Designing a minibinder against a WXG100 family protein

The target sequence: SWLMEHVGPLKDALNGLTGNADEIAAQSETWANVAKELGSVSSDLTDAVKADLQSWSGPASDAYRQRGQDVATTLQAAQKGCEGASSGVKTAGEVVAAVRTLVRDIISELVGHLISWA

The starting binder, 63 residues long: SPELEIVSRGKDYVQSALDSIEKLASSGDDGEALKSIIKEVKEKVDAAFDELKEIVEEEEEEE

This is the structural model for those sequences.
């Protein structure tokens, strides 16, 4: 019957979708973790600069404030870029997951019909 | 000098943190985009601290 001839190829297709979805989810998580760490470093540097400048004045202290802020801003920009990439990858993964669910439902319905006719 | 030590500690912290972040970026996938972003960040950080060190050294020479 048609179902018996197509069960193998359908299972292979489902397994392919499962693998891709897991890889997409892991990739999204990596970008998110990197974003989180970049934000943490930016915050820690900002706090350290404020603490260091409590008793330090003059042209060197002004440069420290400015360069510290430049570094913190760079880290925040990288953080936001990584957050955006993570969100974009996650959205792509959701589409793959929806297709996988559809394929699984089709297989389950077809197997159910085969059993009913046996 | 105490000012150079402050700058050096800040530089060492951020460089060490970025090295750890670079390892995290490499362990989760092999995406070149993420590695390139971290490399560019490291370059900008290095440049900023190099300029800062020069400014502090110049101020100390005037004293």
């Amino acid at each position: 019957s048609w179902l018996m001839e197509h069960v193998g190829p359908l299972k292979d297709a489902l397994n392919g979708l499962t693998g891709n979805a897991d890889e997409i989810a892991a990739q999204s998580e990596t970008w998110a973790n990197v974003a989180k760490e970049l934000g943490s470093v930016s915050s820690d540097l900002t706090d350290a600069v404020k603490a260091d400048l409590q008793s330090w004045s003059g042209p060197a202290s002004d440069a420290y404030r400015q360069r510290g802020q430049d570094v913190a801003t760079t880290l925040q920009a990288a953080q936001k870029g990584c957050e955006g990439a993570s969100s974009g990858v996650k959205t792509a993964g959701e589409v793959v997951a929806a297709v996988r669910t559809l394929v699984r439902d089709i297989i389950s319905e077809l197997v159910g019909h085969l059993i009913s006719w046996a | 000098s105490p000012e150079l030590e402050i700058v050096s500690r800040g530089k060492d912290y951020v460089q060490s943190a970025l090295d750890s972040i670079e390892k995290l970026a490499s362990s989760g996938d092999d995406g070149e985009a993420l590695k390139s972003i971290i490399k560019e960040v490291k370059e900008k950080v290095d440049a900023a601290f190099d300029e800062l060190k020069e400014i502090v050294e110049e101020e100390e020479e005037e004293e």

The target is a WXG100 family type VII secretion target from Amycolatopsis vancoresmycina. The site runs along a helical stretch from Gln27 to Asp52, through a loop carrying Trp56, and back along helical residues from Pro59 onward. The binder lays two helices against it. None of these binders has been made or tested, and all structures and binding effects are predictions.

Each mutant carries one replacement in the binder and is compared with the incumbent, the best design so far.

Should I55D be made, recognition of the target is predicted to deteriorate sharply. Ile55, in the binder's second helix, rests against the target's Ala63. With aspartate there, no reliable bound arrangement emerges. Aspartate is short, charged and a poor helix former, so it may neither cover the alanine's methyl group nor support its own helix. Ile55 stays.

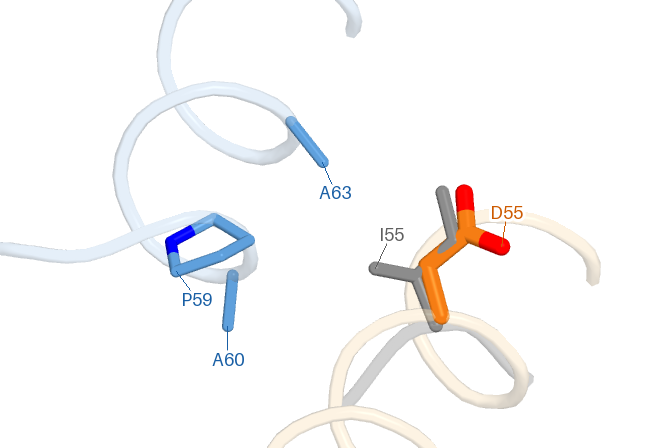
I55D, laid onto the incumbent's pose near the target's Pro59, Ala60 and Ala63, with the old side chain gray, the new one orange and target residues blue. Each close-up shows one of several predicted models, with close polar atoms joined by dashes; the text goes by what most predictions agree on, which may be fewer bonds.

I'd call I55K a predicted winner for binding the target. Lysine leans on the target's Ala63 just as isoleucine does, so no new contact accounts for the gain. Plausibly its long hydrocarbon stem covers the alanine while the charged tip stays in water. This mutant becomes the incumbent.

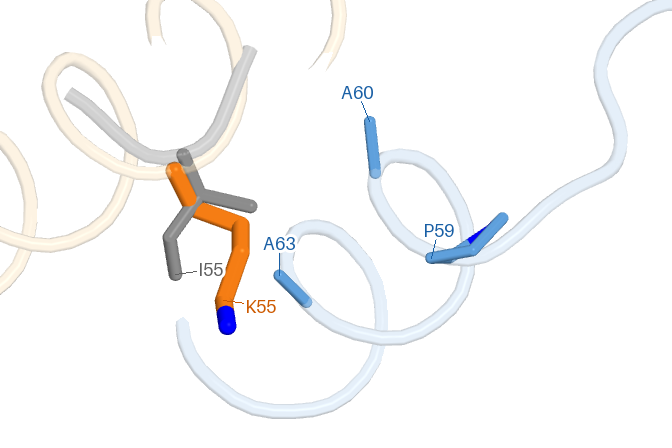
I55K with the target's Pro59, Ala60 and Ala63.

V7T binding outlook: likely strongly negative. Val7, in the binder's first helix, only grazes the target's Trp56, yet threonine leaves the complex without a dependable pose. The side chains are similar in shape, with a hydroxyl taking the place of a methyl. So faint a contact hardly explains the damage; perhaps the binder needs a nonpolar group here for its own packing. Val7 is kept.

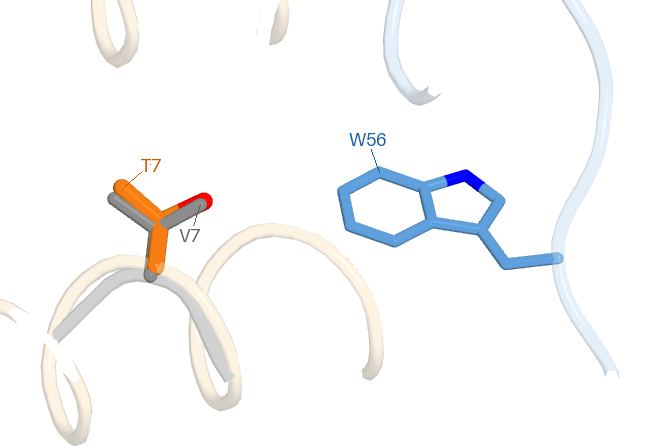
V7T with the target's Trp56.

Should L52F be made, the prediction is that recognition will suffer badly. The binder's Leu52 nestles among the target's Ala63, Tyr64 and Arg67, and with phenylalanine the binder finds no convincing placement. Both residues are hydrophobic, which suggests that the space suits a branched leucine and cannot take a broad, rigid ring. The incumbent stands.

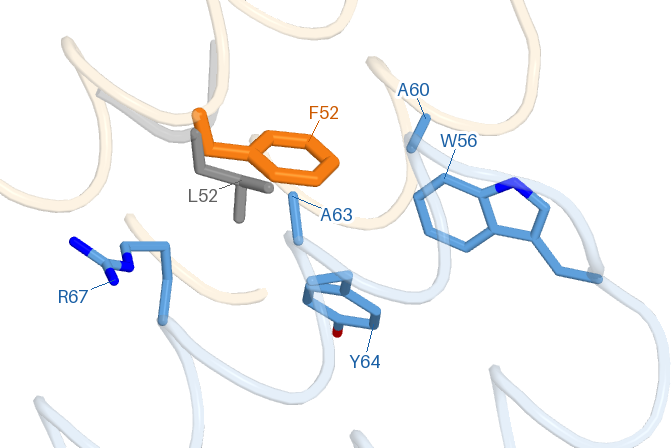
L52F, laid onto the incumbent's pose, with the target's Trp56, Ala60, Ala63, Tyr64 and Arg67.

I'd call E3H a big winner for predicted binding. Near the start of the binder's first helix, glutamate and histidine both lie against the target's Trp56. Elsewhere, the binder's Val45 loses touch with the target's Val71. The contacts alone don't explain the gain, but a flat, largely uncharged imidazole may be a better neighbor for the tryptophan ring than a carboxylate. His3 joins Lys55 in the new incumbent.

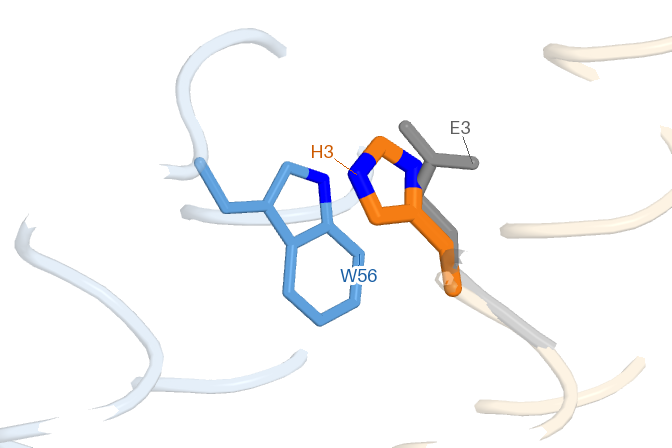
E3H with the target's Trp56.

K44S binding outlook: likely neutral. Lys44, in the binder's second helix, rests on the target's Thr74, which the shorter serine scarcely reaches. The binder's Val41 also lets go of that threonine, while its Ile38 picks up the target's Leu38. Either these changes offset each other or the Thr74 contact is worth little. With nothing gained, Lys44 remains.

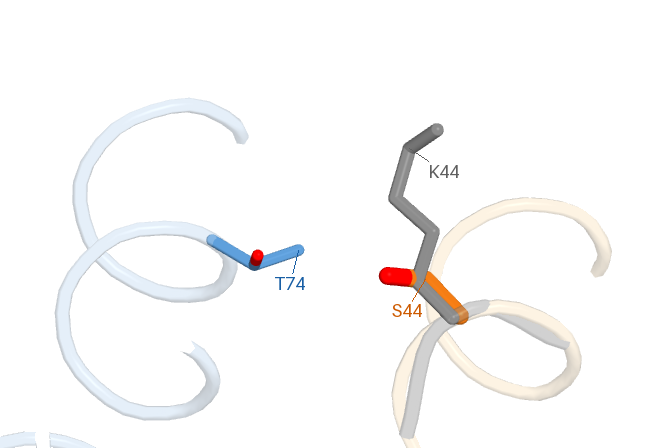
K44S with the target's Thr74.

Should K55R be made, recognition is expected to continue essentially unaltered. Arginine keeps lysine's contact with the target's Ala63 but brings its positive charge close to the target's Arg67, and the binder's Val41 slips off the target's Thr74. Neither appears to cost much, perhaps because the long stem still does the packing. The incumbent keeps lysine.

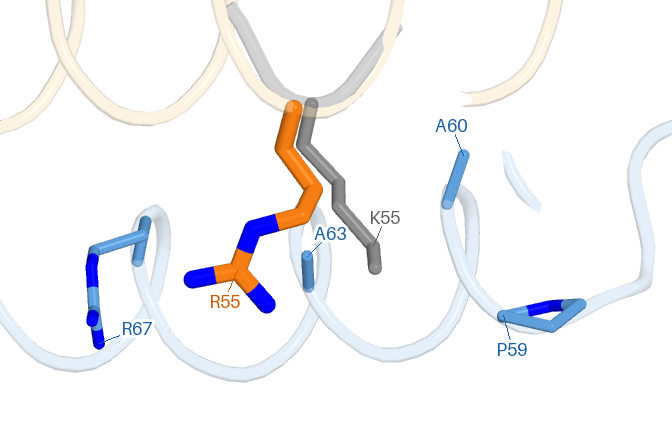
K55R with the target's Pro59, Ala60, Ala63 and Arg67.

I'd call K55E neutral for modelled binding. Glutamate also covers the target's Ala63, and it adds a salt bridge with the target's Arg67. Some packing appears elsewhere, while the binder's Glu59 loses its hydrogen bond to the backbone of the target's Ala60. Since lysine, arginine and glutamate fare alike and aspartate does far worse, a long, helix-friendly side chain seems to matter more than the sign of the charge. Lys55 stays.

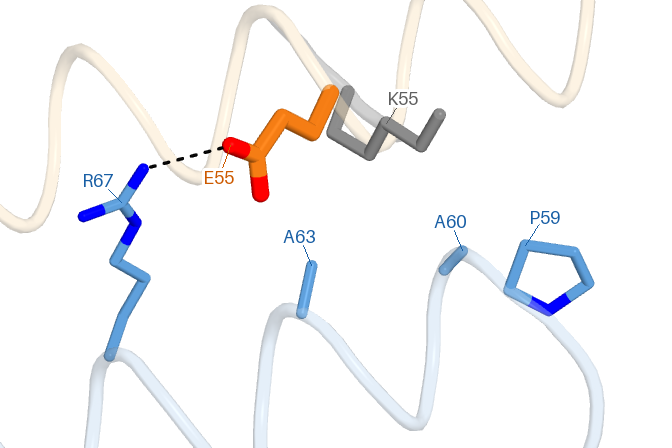
K55E with the target's Pro59, Ala60, Ala63 and Arg67.

Y13K binding outlook: likely very negative. Tyr13, in the binder's first helix, both lies against the target's Asp44 and hydrogen bonds to it. Lysine could in principle pair with that aspartate, but it makes no lasting contact with the target. The rigid ring probably supplies surface and holds its hydroxyl in place, which a flexible chain cannot match. Tyrosine is retained.

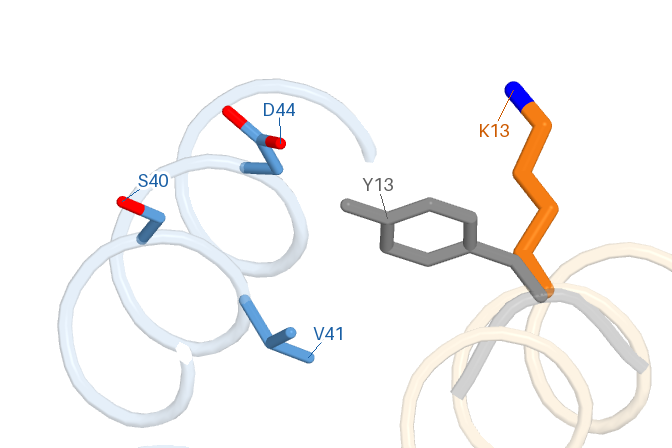
Y13K with the target's Ser40, Val41 and Asp44.

Should V56I be made, recognition is predicted to deteriorate. Val56, late in the binder's second helix, sits against the target's Trp56, and isoleucine does too. The binder's Val7 even gains a contact with the target's Tyr64, so the contacts offer no clear reason for the decline. The extra carbon may crowd an already snug fit. The incumbent is unchanged.

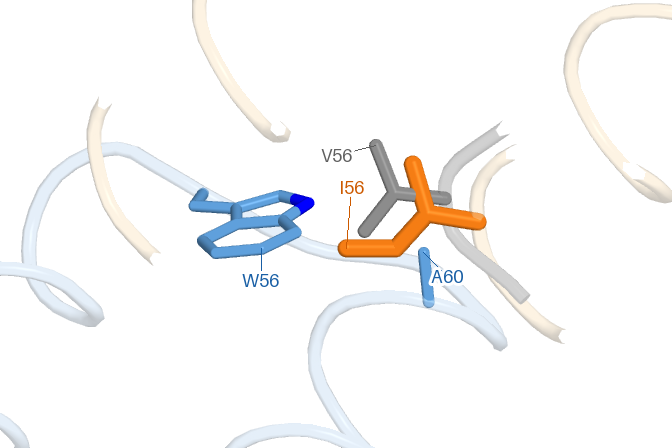
V56I with the target's Trp56 and Ala60.

I'd call L52Y a heavy loser for predicted binding. Leucine's fit against the target's Ala63, Tyr64 and Arg67 gives way to a complex with no trustworthy pose. Tyrosine's hydroxyl evidently does nothing to rescue an aromatic ring here, which supports the idea that this space is selective about shape. The binder keeps Leu52.

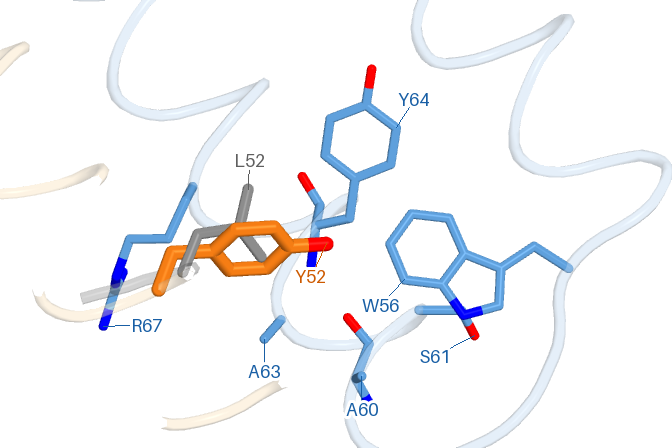
L52Y, laid onto the incumbent's pose, with the target's Trp56, Ala60, Ser61, Ala63, Tyr64 and Arg67.

E59Q binding outlook: likely negative. Glu59, at the far end of the binder's second helix, touches the target's Ala60 and hydrogen bonds to its backbone. Glutamine touches the target's Pro59 and Ala60 but loses the bond, and added packing elsewhere does not compensate. A carboxylate suits the free backbone NH groups at the start of a helix. Still, K55E loses the same bond without a net penalty, so it may be only part of the explanation. Glu59 stays.

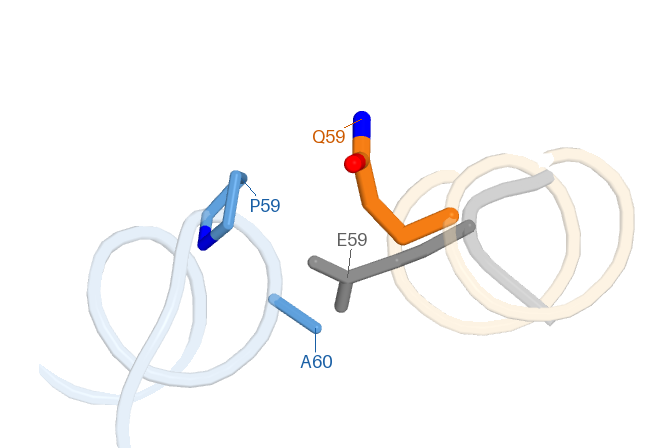
E59Q, with the old binder laid onto the new pose, beside the target's Pro59 and Ala60.

Should A17R be made, recognition is expected to improve greatly. Ala17, midway along the binder's first helix, contacts only the target's Val41. Arginine preserves that packing and forms salt bridges with the target's Glu37 and Asp44, which flank the valine on the same helical face. The likely reason for the gain is that arginine matches the whole patch, with a nonpolar stem for the valine and a positive head for the acids. The incumbent now carries His3, Arg17 and Lys55.

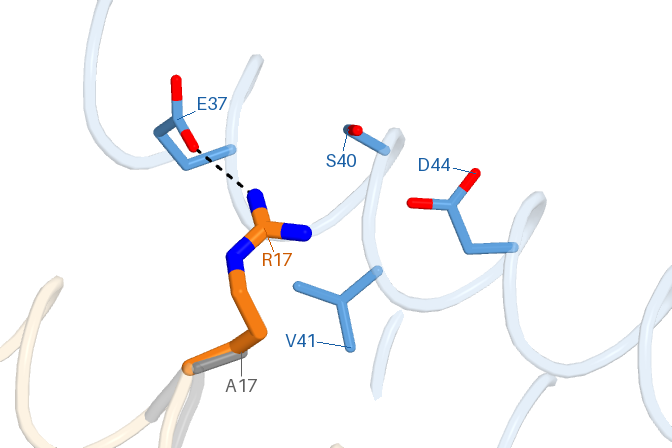
A17R with the target's Glu37, Ser40, Val41 and Asp44.

I'd call L52K a major loser for computed binding. Where leucine fits among the target's Ala63, Tyr64 and Arg67, lysine yields no credible docked structure. It would bring a positive charge into a packed spot beside that arginine. With both aromatics also faring badly, the position appears to need leucine's shape as well as its nonpolar character. The replacement is dropped.

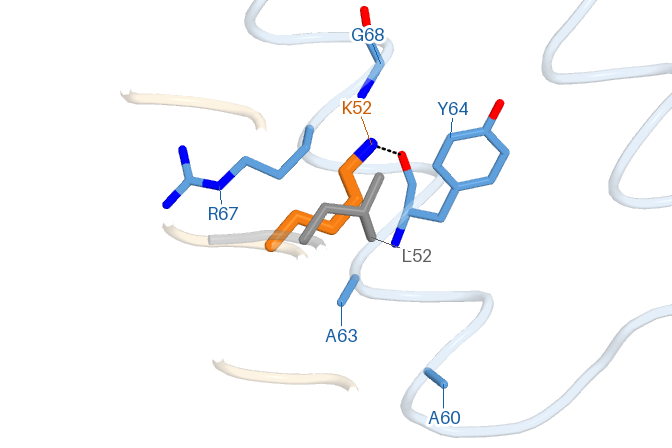
L52K with the target's Ala60, Ala63, Tyr64, Arg67 and Gly68.

I21V binding outlook: likely negative. Ile21, in the binder's first helix, spans the target's Val34, Glu37 and Leu38, whereas valine, a carbon shorter, reaches only Leu38. Other contacts shift too: the binder's Arg17 gains a hydrogen bond to the target's Ser40, but the bonds from binder Tyr13 to target Asp44 and from binder Asp30 to target Trp31 disappear. Isoleucine's extra reach probably helps seat the helix, and it is kept.

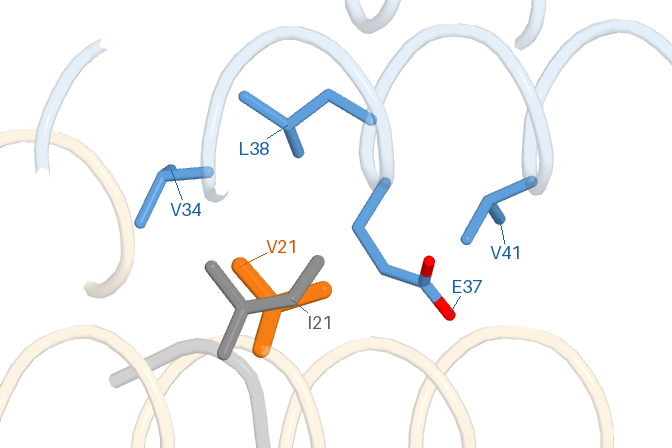
I21V with the target's Val34, Glu37, Leu38 and Val41.

Should R17Y be made, predicted recognition falls steeply. Tyrosine still covers the target's Val41, and it both touches and hydrogen bonds to the target's Glu37. Arginine's salt bridges with Glu37 and Asp44 are gone, however, and new packing by the binder's Leu24 and Ile38 does not make up for them. As alanine and tyrosine both trail arginine by a wide margin, charge pairing looks like the main benefit here. Arg17 remains.

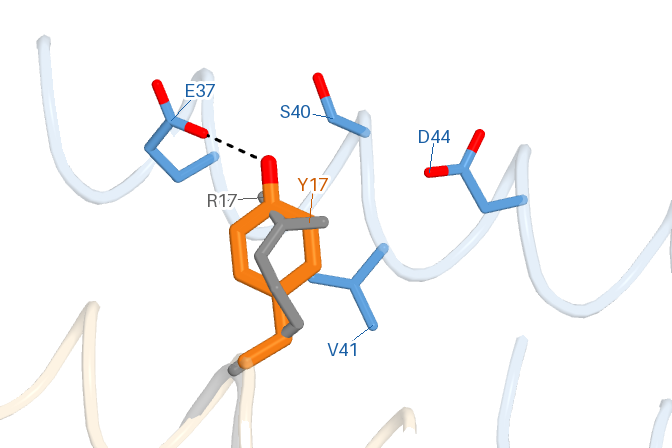
R17Y with the target's Glu37, Ser40, Val41 and Asp44.

I'd call L18Q a severe loser for modelled binding. Leu18, in the binder's first helix, just brushes the target's Leu38 and Leu75, and glutamine holds no steady contact with the target. The effects spread: the binder's Ile21, Asp30 and Val41 lose contacts with the target's Val34, Trp31 and Thr74 respectively, and the binder's Asp29 comes near the target's like-charged Glu23. The leucine may support the hydrophobic core that positions both binder helices, a job a polar amide would do poorly. Leu18 stays.

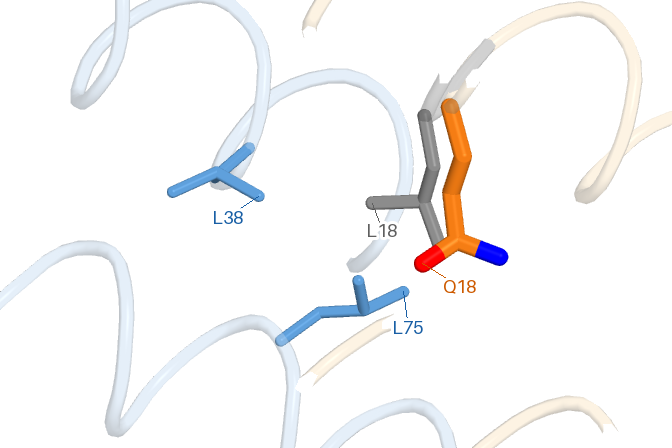
L18Q with the target's Leu38 and Leu75.

I6L binding outlook: likely neutral. Ile6, early in the binder's first helix, lies against the target's Asp52, Trp56 and Tyr64. Leucine keeps Asp52 and Trp56 but gives up Tyr64. A nonpolar side chain of this size seems to serve with either branching pattern, and the incumbent holds on to isoleucine.

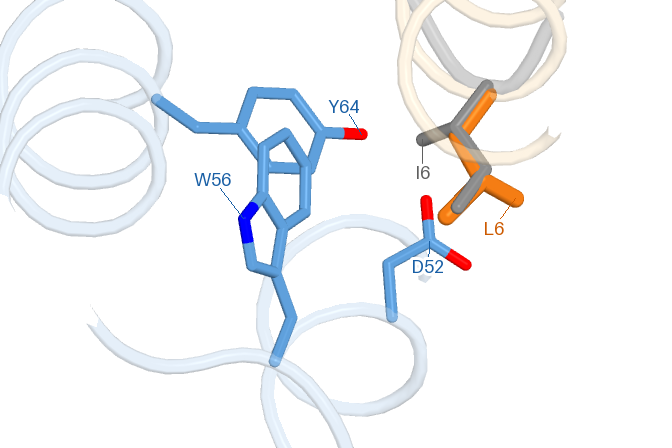
I6L with the target's Asp52, Trp56 and Tyr64.

The best design overall combines E3H, A17R and I55K. It is predicted to bind far better than the starting design, and its modelled interface is a confident one.

Its sequence: SPHLEIVSRGKDYVQSRLDSIEKLASSGDDGEALKSIIKEVKEKVDAAFDELKEKVEEEEEEE

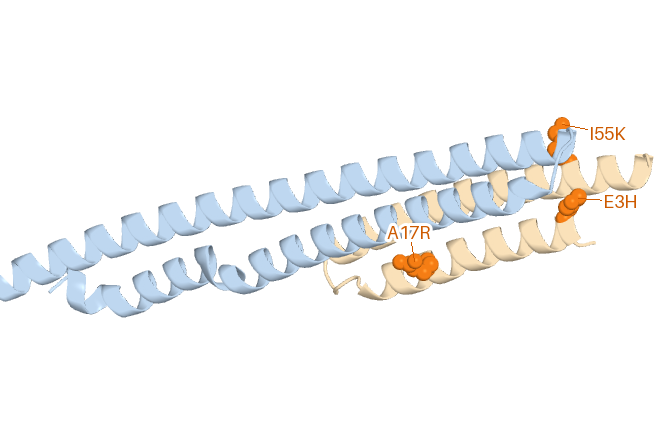
The whole final complex, with the target pale blue, the binder pale orange and the side chains that differ from the start shown as orange spheres.

The predictions favor a binder that pairs close nonpolar packing with a few well-placed polar groups. Along the target's Glu37, Val41 and Asp44, they favor arginine at binder position 17 and tyrosine at 13. Around the target's Trp56, they prefer histidine to glutamate at binder position 3 and valine to isoleucine at 56, with isoleucine or leucine at 6. The space among the target's Ala63, Tyr64 and Arg67 calls for leucine at binder position 52, and the patch at the target's Val34 and Leu38 for isoleucine at 21. Binder position 55 does best with a long side chain of either charge over the target's Ala63, and 59 with glutamate facing the backbone of the target's Ala60. Binder position 44 accepts lysine or serine.

The changes to avoid in the binder, on these predictions, are an aromatic ring or lysine at 52, aspartate at 55, lysine at 13, tyrosine at 17 and a shorter side chain at 21. Polar replacements for the binder's Val7 and Leu18 are also strongly disfavored, even though those residues make only the lightest contact with the target.